# Tuning an antibody Fv against the small subunit of 3-isopropylmalate dehydratase

The target is the small subunit of bacterial 3-isopropylmalate dehydratase.

Target sequence: MMKGKAHCYPRDHINTDEIIPARYLNMDQERELAAHAMEDIDKTFVKKVNEGDFIVAGEDFGCGSSREHAVWALRGAGIRAVIAGSFARIFYRNCINNGFLAVECPEAVQKVHTGDSLTIDVKSGKILNETKQESYTFTPVPDFALQILESGGLMKTIIQKVKA

Starting design, heavy chain then light chain, each numbered sequentially from its first residue: VH: QVHLQQSGAELLRPGTSVKMSCKASGYTFTDHFIGWTKQRPGHGLEWIGDIFPEDGFINYNEKFKGKATLTADKSSSTAYMQFSSLTSEDSAIYYCARIGIYEKGTFAMDYWGQGTSVTVSS VL: DIILTQDELSNPVTSGESVSISCRSSKSLLPLPGRSTLNWFLQRPGQSPQLLIYLISKRFSGVSDRFSGSGSGTDFTLEISRVKAEDVGVYYCQQDNNSPSTFGGGTKLEIK

Predicted structure:
């Protein structure tokens, strides 16, 4: 069960340059990138976000370049998951590989507002909006992706399997 | 020039509530958080919370959740703080301040209002 | 919550001298590129606080170069060179690295 506040940017096609501007890609530390997360969309983003919070966005989130820096920036800022209408395929894969949750839930995108308190149950595929007393259903995460998320990323999952 | 004008002093009875205001001018009100602090002799400065007027997003100090309510009115460029269930411990000077945005994603209370004195008498 | 401790100055300061004001944090404030870890304010008698230093060492607009900030980890310092009568007041440090943001107890500067 993941709990946090929603930060809504209900625009389609938020690209990786908007998530983490290219001018910061010489940084390789997650926390350095985090200081600039979403900077070209909302300069106050890093002040709003607390550990465990969520982004809510429109269609095709993470389009553009395939850089993992976008996932690192969002995770480093404290974002636990992105809820979107849909994701660019490579961005979705980067989320799974880094143990970062990406949720497709068009209903939530239409109904959730910034500041809403959400609870996400990944196994049941439900989002509870505690602020509005609503719930939304999304397609449950496949078992292989769930294992990667629970282990904290692809590399950690491989290490666990080698030891077993 | 950035200016924050706060409402006048308040003398209140225990158990009542107060709503104080902070009117901003000289900058784009919706581009910056407004922060609130409490100053009481012997207890120093305490951060209460801050509000982003554009979307109404609020950070609260947990100590003041349920006690303080922050709001903002974009049309009047005015932020408000309401305190409920007043006690003598709420007697203090309350400041609002604009939170400026600086290099490397940093934030600071750069321009302060003159303060609102609240006295709760029993 | 992070506690910031500021020591008292033992005696009033002679005009023209230099003074150091310390701020110690109960938890290391790890500087991150792009994040403010520690700010300094002056509150003159009867006035509201005013920003002096942000991001540990950056002077706010219009602040004299007689003020400088430094430090890392748990130990931070505000230096005031050639102290003037206008510098009288209470100096506060503030951390905004961890929620809730907290202030030091203040250091009173007096001139004899």

Structures and outcomes alike are computed, not measured: every effect reported here rests on how a structure prediction model scores the interface.

## CDR-L1 and its neighbours

The first mutant carries one change, light-chain P33Q, in CDR-L1. In the starting design, which serves as the first reference, Pro33 only grazes the target's Ala35. The change is predicted to be helpful, and the mutant becomes the reference. Gln33 now lies lightly against the target's Glu51, Gly76 and Ala77, while light-chain Asp96 gains a salt bridge with the target's Lys47. That new charge pairing is a likely source of the gain.

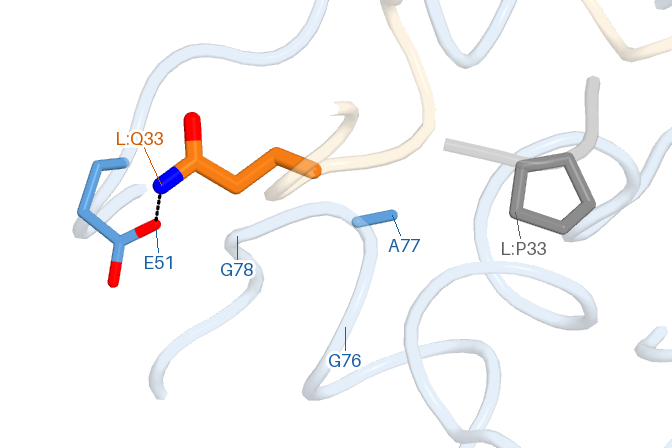
Close-up of light-chain P33Q, with the old side chain in gray, the new one in orange and target residues Glu51, Gly76, Ala77 and Gly78 in blue, the old binder being laid onto the new pose. In every panel, a dashed line is a polar contact in that particular model; the description keeps to bonds found in a majority of the models.

The next mutant combines heavy-chain D50L with light-chain P31E + G34A + S99N. In the reference, heavy-chain Asp50 (CDR-H2) forms a salt bridge with the target's Lys47. Light-chain Pro31 rests against the target's Arg31, Gly34 lightly meets Ala34, Ala35 and Gly76, and Ser99 (CDR-L3) has no lasting contact. Together the changes are predicted to be helpful, and all four are carried forward. Leu50 now lies against Lys47, Ala34 against Arg31, and Asn99 brushes the target's Asn50; Glu31 finds no stable partner. Light-chain Asp96 still pairs with Lys47, which may be why losing Asp50's charge is tolerated. The credit cannot be divided among the four.

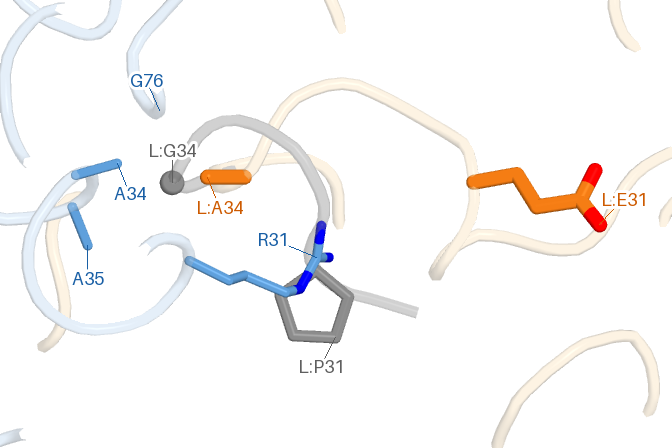
Close-up of light-chain G34A and P31E, with target residues Arg31, Ala34, Ala35 and Gly76.

## CDR-H3 and the target's lysines

Here heavy-chain G105Y (CDR-H3) is paired with light-chain D96Q (CDR-L3). Gly105 grazes the target's Ala35, His36 and Val46; Asp96 holds the salt bridge with Lys47. The pair is predicted to be very harmful, and the reference stands. The model cannot place this mutant reliably, so no new contacts can be read. Glutamine has no charge with which to keep the salt bridge, a probable part of the loss, though the bulky Tyr105 may share the blame.

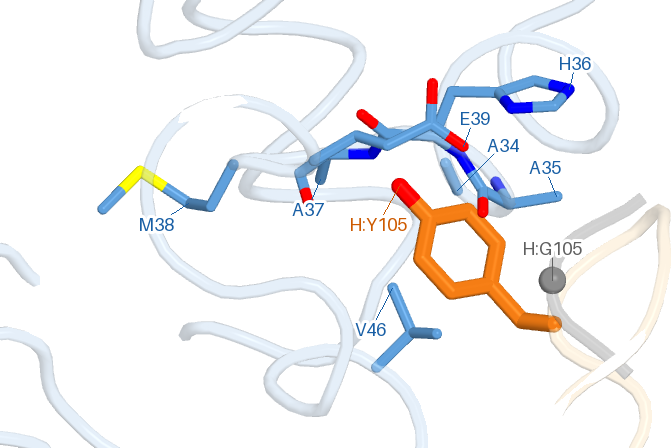
Close-up of heavy-chain G105Y, the variant laid onto the earlier design's pose, with target residues including Ala35, His36 and Val46.

Heavy-chain F33I + F107K changes two aromatic residues. Phe33 (CDR-H1) lies against the target's Thr44, Lys47 and Lys48, and Phe107 (CDR-H3) against its Val46 and Lys47. This mutant, too, is predicted to be very harmful and is set aside. Its placement is too uncertain to show new contacts. Both changes remove an aromatic ring from the surface around Lys47, which probably matters, but their shares are unknown.

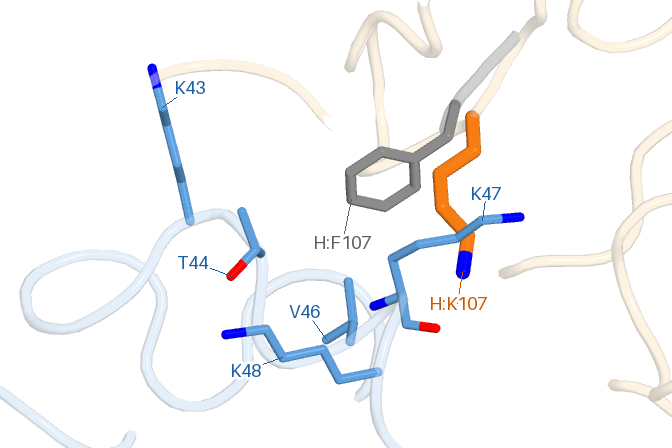
Close-up of heavy-chain F107K, the variant laid onto the earlier design's pose, with target residues Lys43, Thr44, Val46, Lys47 and Lys48.

Heavy-chain F107L + light-chain L29H returns to the same phenylalanine, still set against Val46 and Lys47. Light-chain Leu29, in CDR-L1, has no lasting contact with the target. The prediction is again very harmful, with no dependable placement, and the reference is unchanged. Leucine is hydrophobic but lacks a ring, so greasiness alone may not suffice at 107; His29 could also contribute.

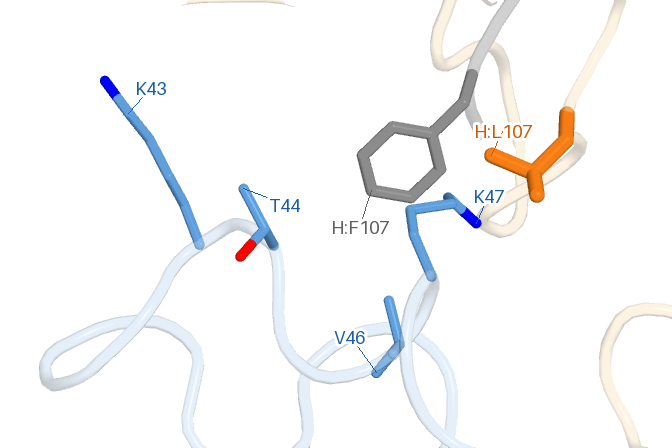
Close-up of heavy-chain F107L, with target residues Lys43, Thr44, Val46 and Lys47.

Heavy-chain T106D joins light-chain Q33P + A34F + R35K in the next mutant. Thr106 has no stable target contact. Gln33 skims the target's Arg31, Val49, Glu51 and Ala77, and Ala34 sits against Arg31. Light-chain Arg35 hydrogen-bonds through its side chain to the backbone of Val46 and lies against Lys47, despite their like charges. The set is predicted to be harmless, neither gain nor loss, and is not carried forward. Phe34 now meets Val46 and Ala77, Pro33 keeps only light contacts, and Lys35 and Asp106 have none that last. Phe34's larger hydrophobic surface may offset what Arg35 gave up.

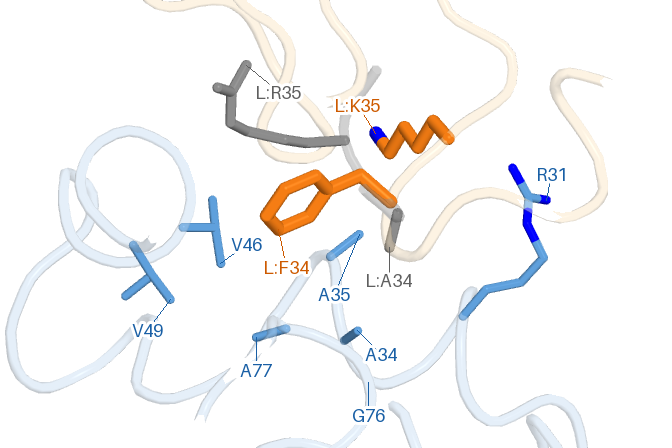
Close-up of light-chain A34F and R35K, with target residues including Arg31, Val46, Val49 and Ala77.

## CDR-H2 beside CDR-L1

Heavy-chain N59V + light-chain L29Q comes next. Asn59, in CDR-H2, hydrogen-bonds to the target's Lys5, while light-chain Leu29 still lacks a target contact. The pair is predicted to be very harmful, so the reference remains. Neither new side chain makes a lasting contact, and the backbone hydrogen bond from heavy-chain Ile58 to Lys5 disappears as well. These losses fit the direction of the result, but do not clearly explain its size or separate the two changes.

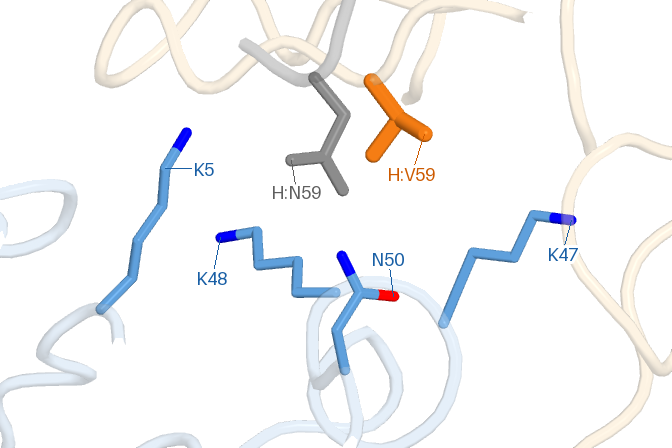
Close-up of heavy-chain N59V, with target residues Lys5, Lys47, Lys48 and Asn50.

Another mutant joins heavy-chain D31E + F33M to light-chain Q33R + N98L. Heavy-chain Asp31 has no stable contact, and Phe33 lies against Thr44, Lys47 and Lys48. Light-chain Gln33 makes only light contacts, whereas the side chain of Asn98 (CDR-L3) hydrogen-bonds to the backbone of the target's Lys47 and Val49. The combination is predicted to be harmful, and the reference holds. Heavy-chain Met33 loses Lys48. Light-chain Arg33 gains hydrogen bonds to the backbone of Val49 and Ala77, but Leu98 touches nothing steadily. Leucine's side chain cannot hydrogen-bond, a plausible cost that Arg33 does not visibly repay.

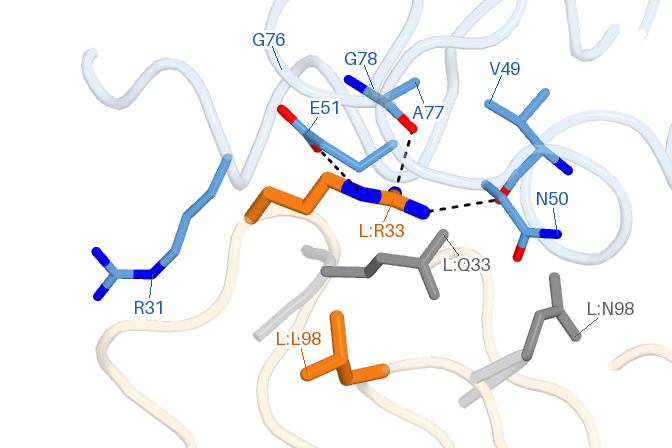
Close-up of light-chain Q33R and N98L, with target residues including Arg31, Val49, Asn50, Glu51 and Ala77.

Light-chain S36V + D96R alters Ser36, which has no lasting target contact, and Asp96, which is paired with Lys47. The outcome is predicted to be very harmful, and neither change is kept. The mutant has no trustworthy placement. Arginine would set a positive charge where a negative one had met Lys47, so repulsion is a likely reason, although S36V is not tested apart.

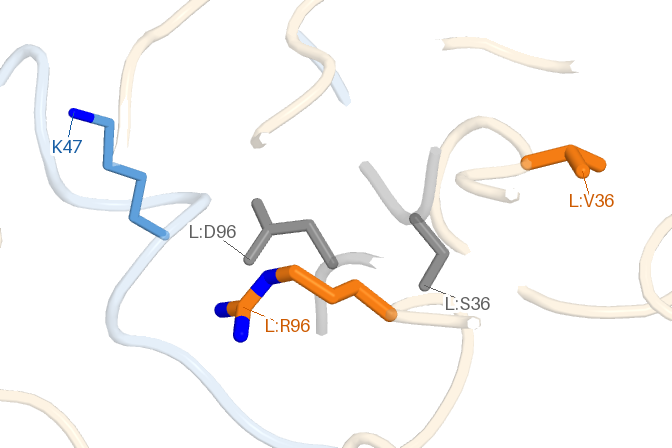
Close-up of light-chain D96R and S36V, with target residue Lys47.

Heavy-chain N59F + light-chain L29F revisits two positions. In the reference, Asn59 hydrogen-bonds to Lys5 and Leu29 has no stable partner. The pair is predicted to be helpful, and the mutant becomes the new reference. Phe59 grazes the target's Asn50 and Phe29 its Arg31. Light-chain Asn98 gains a side-chain hydrogen bond to the backbone of Glu51, while the hydrogen bonds to Lys5 are lost. Such modest contacts explain the gain only in part, and the two changes cannot be separated.

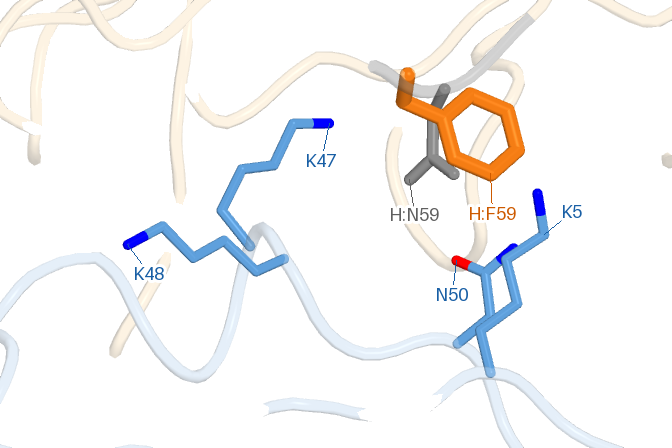
Close-up of heavy-chain N59F, with target residues Lys5, Lys47, Lys48 and Asn50.

Heavy-chain L50N stands alone. Leu50 touches Lys47 lightly. The change is predicted to be very harmful, and Leu50 stays. Asn50 touches Lys47 much as before, while light-chain Asn98 no longer rests against the target's Asn50. Asparagine's polarity may suit this spot poorly, but the contacts do not account for so large a loss.

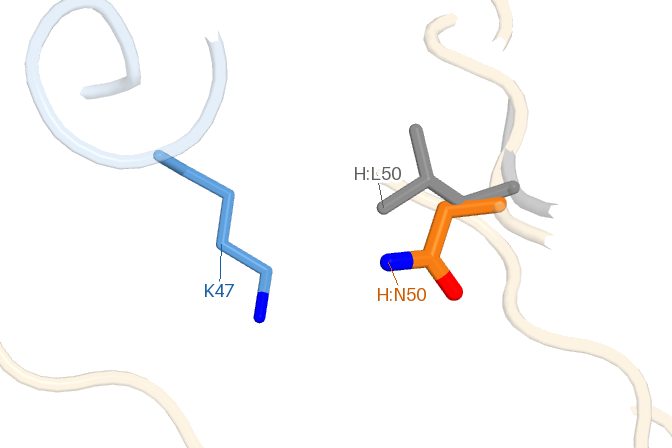
Close-up of heavy-chain L50N, with target residue Lys47.

## Light-chain loops and the heavy-chain aromatics

Light-chain A34G + R35K trims one residue and swaps one positive charge for another. Ala34 sits against the target's Arg31; Arg35 rests on Val46 and hydrogen-bonds through its side chain to the backbone of Val46 and Val49. The pair is predicted to be harmless, and the reference is retained. Gly34 only skims Arg31, while Lys35 keeps all of Arg35's contacts. Lysine is also long and positively charged, which probably makes it a fair substitute.

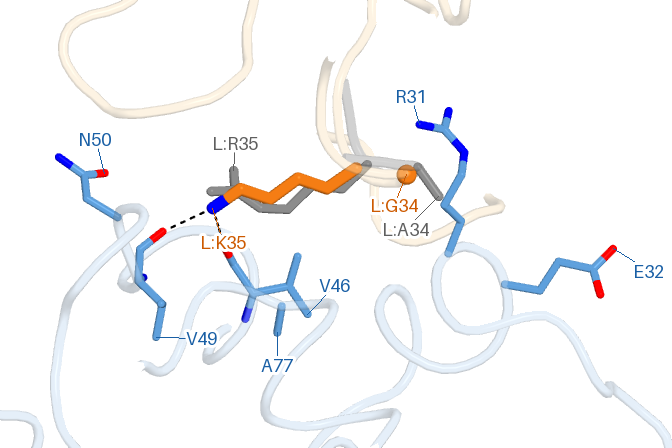
Close-up of light-chain R35K and A34G, with target residues including Arg31, Val46, Val49 and Asn50.

Heavy-chain D55Y + F107Y is combined with light-chain R35M + N98H. Asp55 (CDR-H2) forms a salt bridge with Lys48, though it also lies near the like-charged Asp42 of the target. Phe107 meets Val46 and Lys47, Arg35 holds Val46 and Val49, and Asn98 engages Asn50 and the backbone of Glu51. The set is predicted to be very harmful and is dropped, again without a reliable placement. Tyrosine has no negative charge to pair with Lys48, one likely cost among several that cannot be told apart.

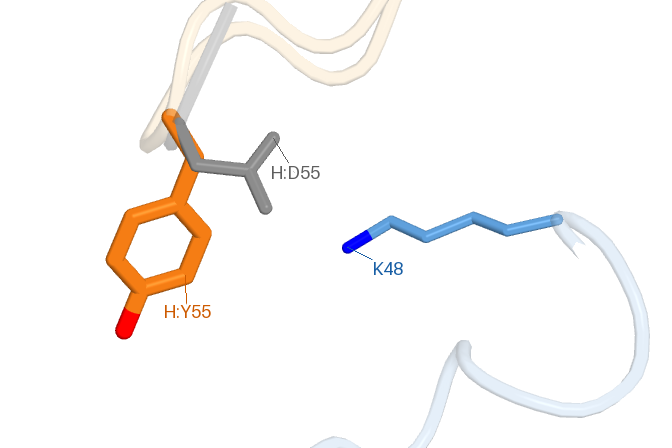
Close-up of heavy-chain D55Y, the variant laid onto the earlier design's pose, with target residue Lys48.

Heavy-chain F107E + light-chain L30V replaces Phe107, set against Val46 and Lys47, and Leu30, which grazes Arg31. It is predicted to be very harmful, and the reference stays. Neither new residue makes a lasting contact, the binder shifts, and heavy-chain Phe57 loses the target's His7 and Thr114. A negative charge near Lys47 evidently does not replace the ring in this model, though L30V may add to the loss.

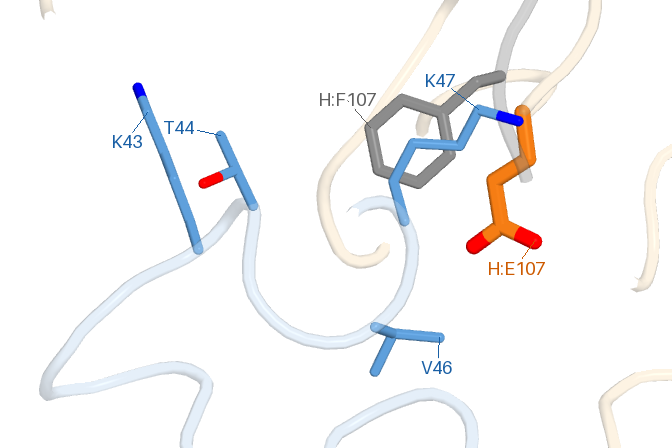
Close-up of heavy-chain F107E, with target residues Lys43, Thr44, Val46 and Lys47.

Light-chain L32F + D96E changes Leu32, whose backbone hydrogen-bonds to Arg31, and Asp96, still paired with Lys47. The mutant is predicted to be harmful and is not adopted. Glu96 keeps the salt bridge and adds contacts with Lys47, but Phe32 merely grazes Glu51, and heavy-chain Phe57 loses His7. Because the charge pairing survives, the lost contacts elsewhere may matter more.

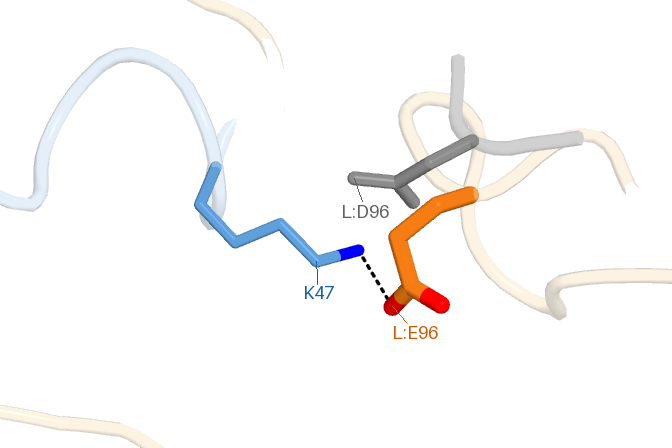
Close-up of light-chain D96E, with target residue Lys47.

The best design overall is therefore the reference set by N59F + L29F. It differs from the start by heavy-chain D50L + N59F and light-chain L29F + P31E + P33Q + G34A + S99N, and is predicted to be far better than the starting design.

Final design, heavy chain then light chain: VH: QVHLQQSGAELLRPGTSVKMSCKASGYTFTDHFIGWTKQRPGHGLEWIGLIFPEDGFIFYNEKFKGKATLTADKSSSTAYMQFSSLTSEDSAIYYCARIGIYEKGTFAMDYWGQGTSVTVSS VL: DIILTQDELSNPVTSGESVSISCRSSKSFLELQARSTLNWFLQRPGQSPQLLIYLISKRFSGVSDRFSGSGSGTDFTLEISRVKAEDVGVYYCQQDNNNPSTFGGGTKLEIK

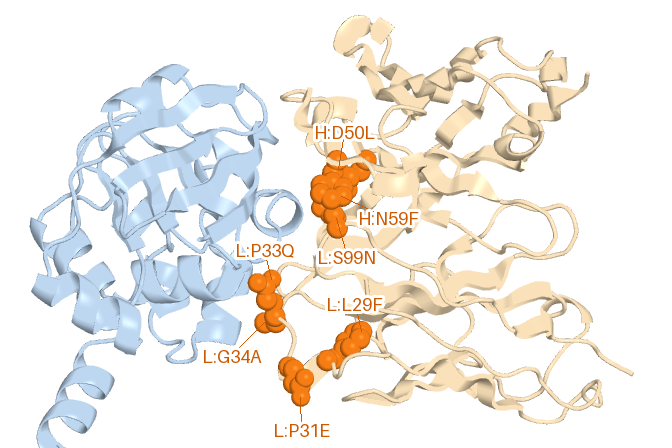
The whole final complex, with the target in pale blue, the binder in pale orange and the side chains that differ from the start as orange spheres.

## What this target wants from a binder

The predictions favor aromatic and acidic side chains around the target's Lys47 and Lys48. Heavy-chain Phe107 looks most demanding: leucine, lysine, tyrosine and glutamate all appear in very harmful mutants, though never alone. Heavy-chain Phe33 follows the same trend with isoleucine and methionine. Light-chain position 96 favors aspartate; neutral or positive replacements coincide with large losses, and glutamate with a smaller one. Heavy-chain Asp55 pairs with Lys48, but its only replacement came in a crowded mutant.

Heavy-chain position 50 favors leucine over asparagine, a result seen in isolation. Phenylalanines at heavy-chain 59 and light-chain 29 help as a pair, whereas the valine and glutamine pair does not.

On the light chain, Gln33 improves on proline in the starting design, but proline's return within a harmless set makes that preference depend on context. Position 34 tolerates glycine or phenylalanine in harmless sets, and position 35 accepts lysine there. Asn98 suits the target's exposed backbone; leucine and histidine appear only in harmful combinations.

Above all, the predictions advise against losing the ring at heavy-chain 107 or the negative charge at light-chain 96.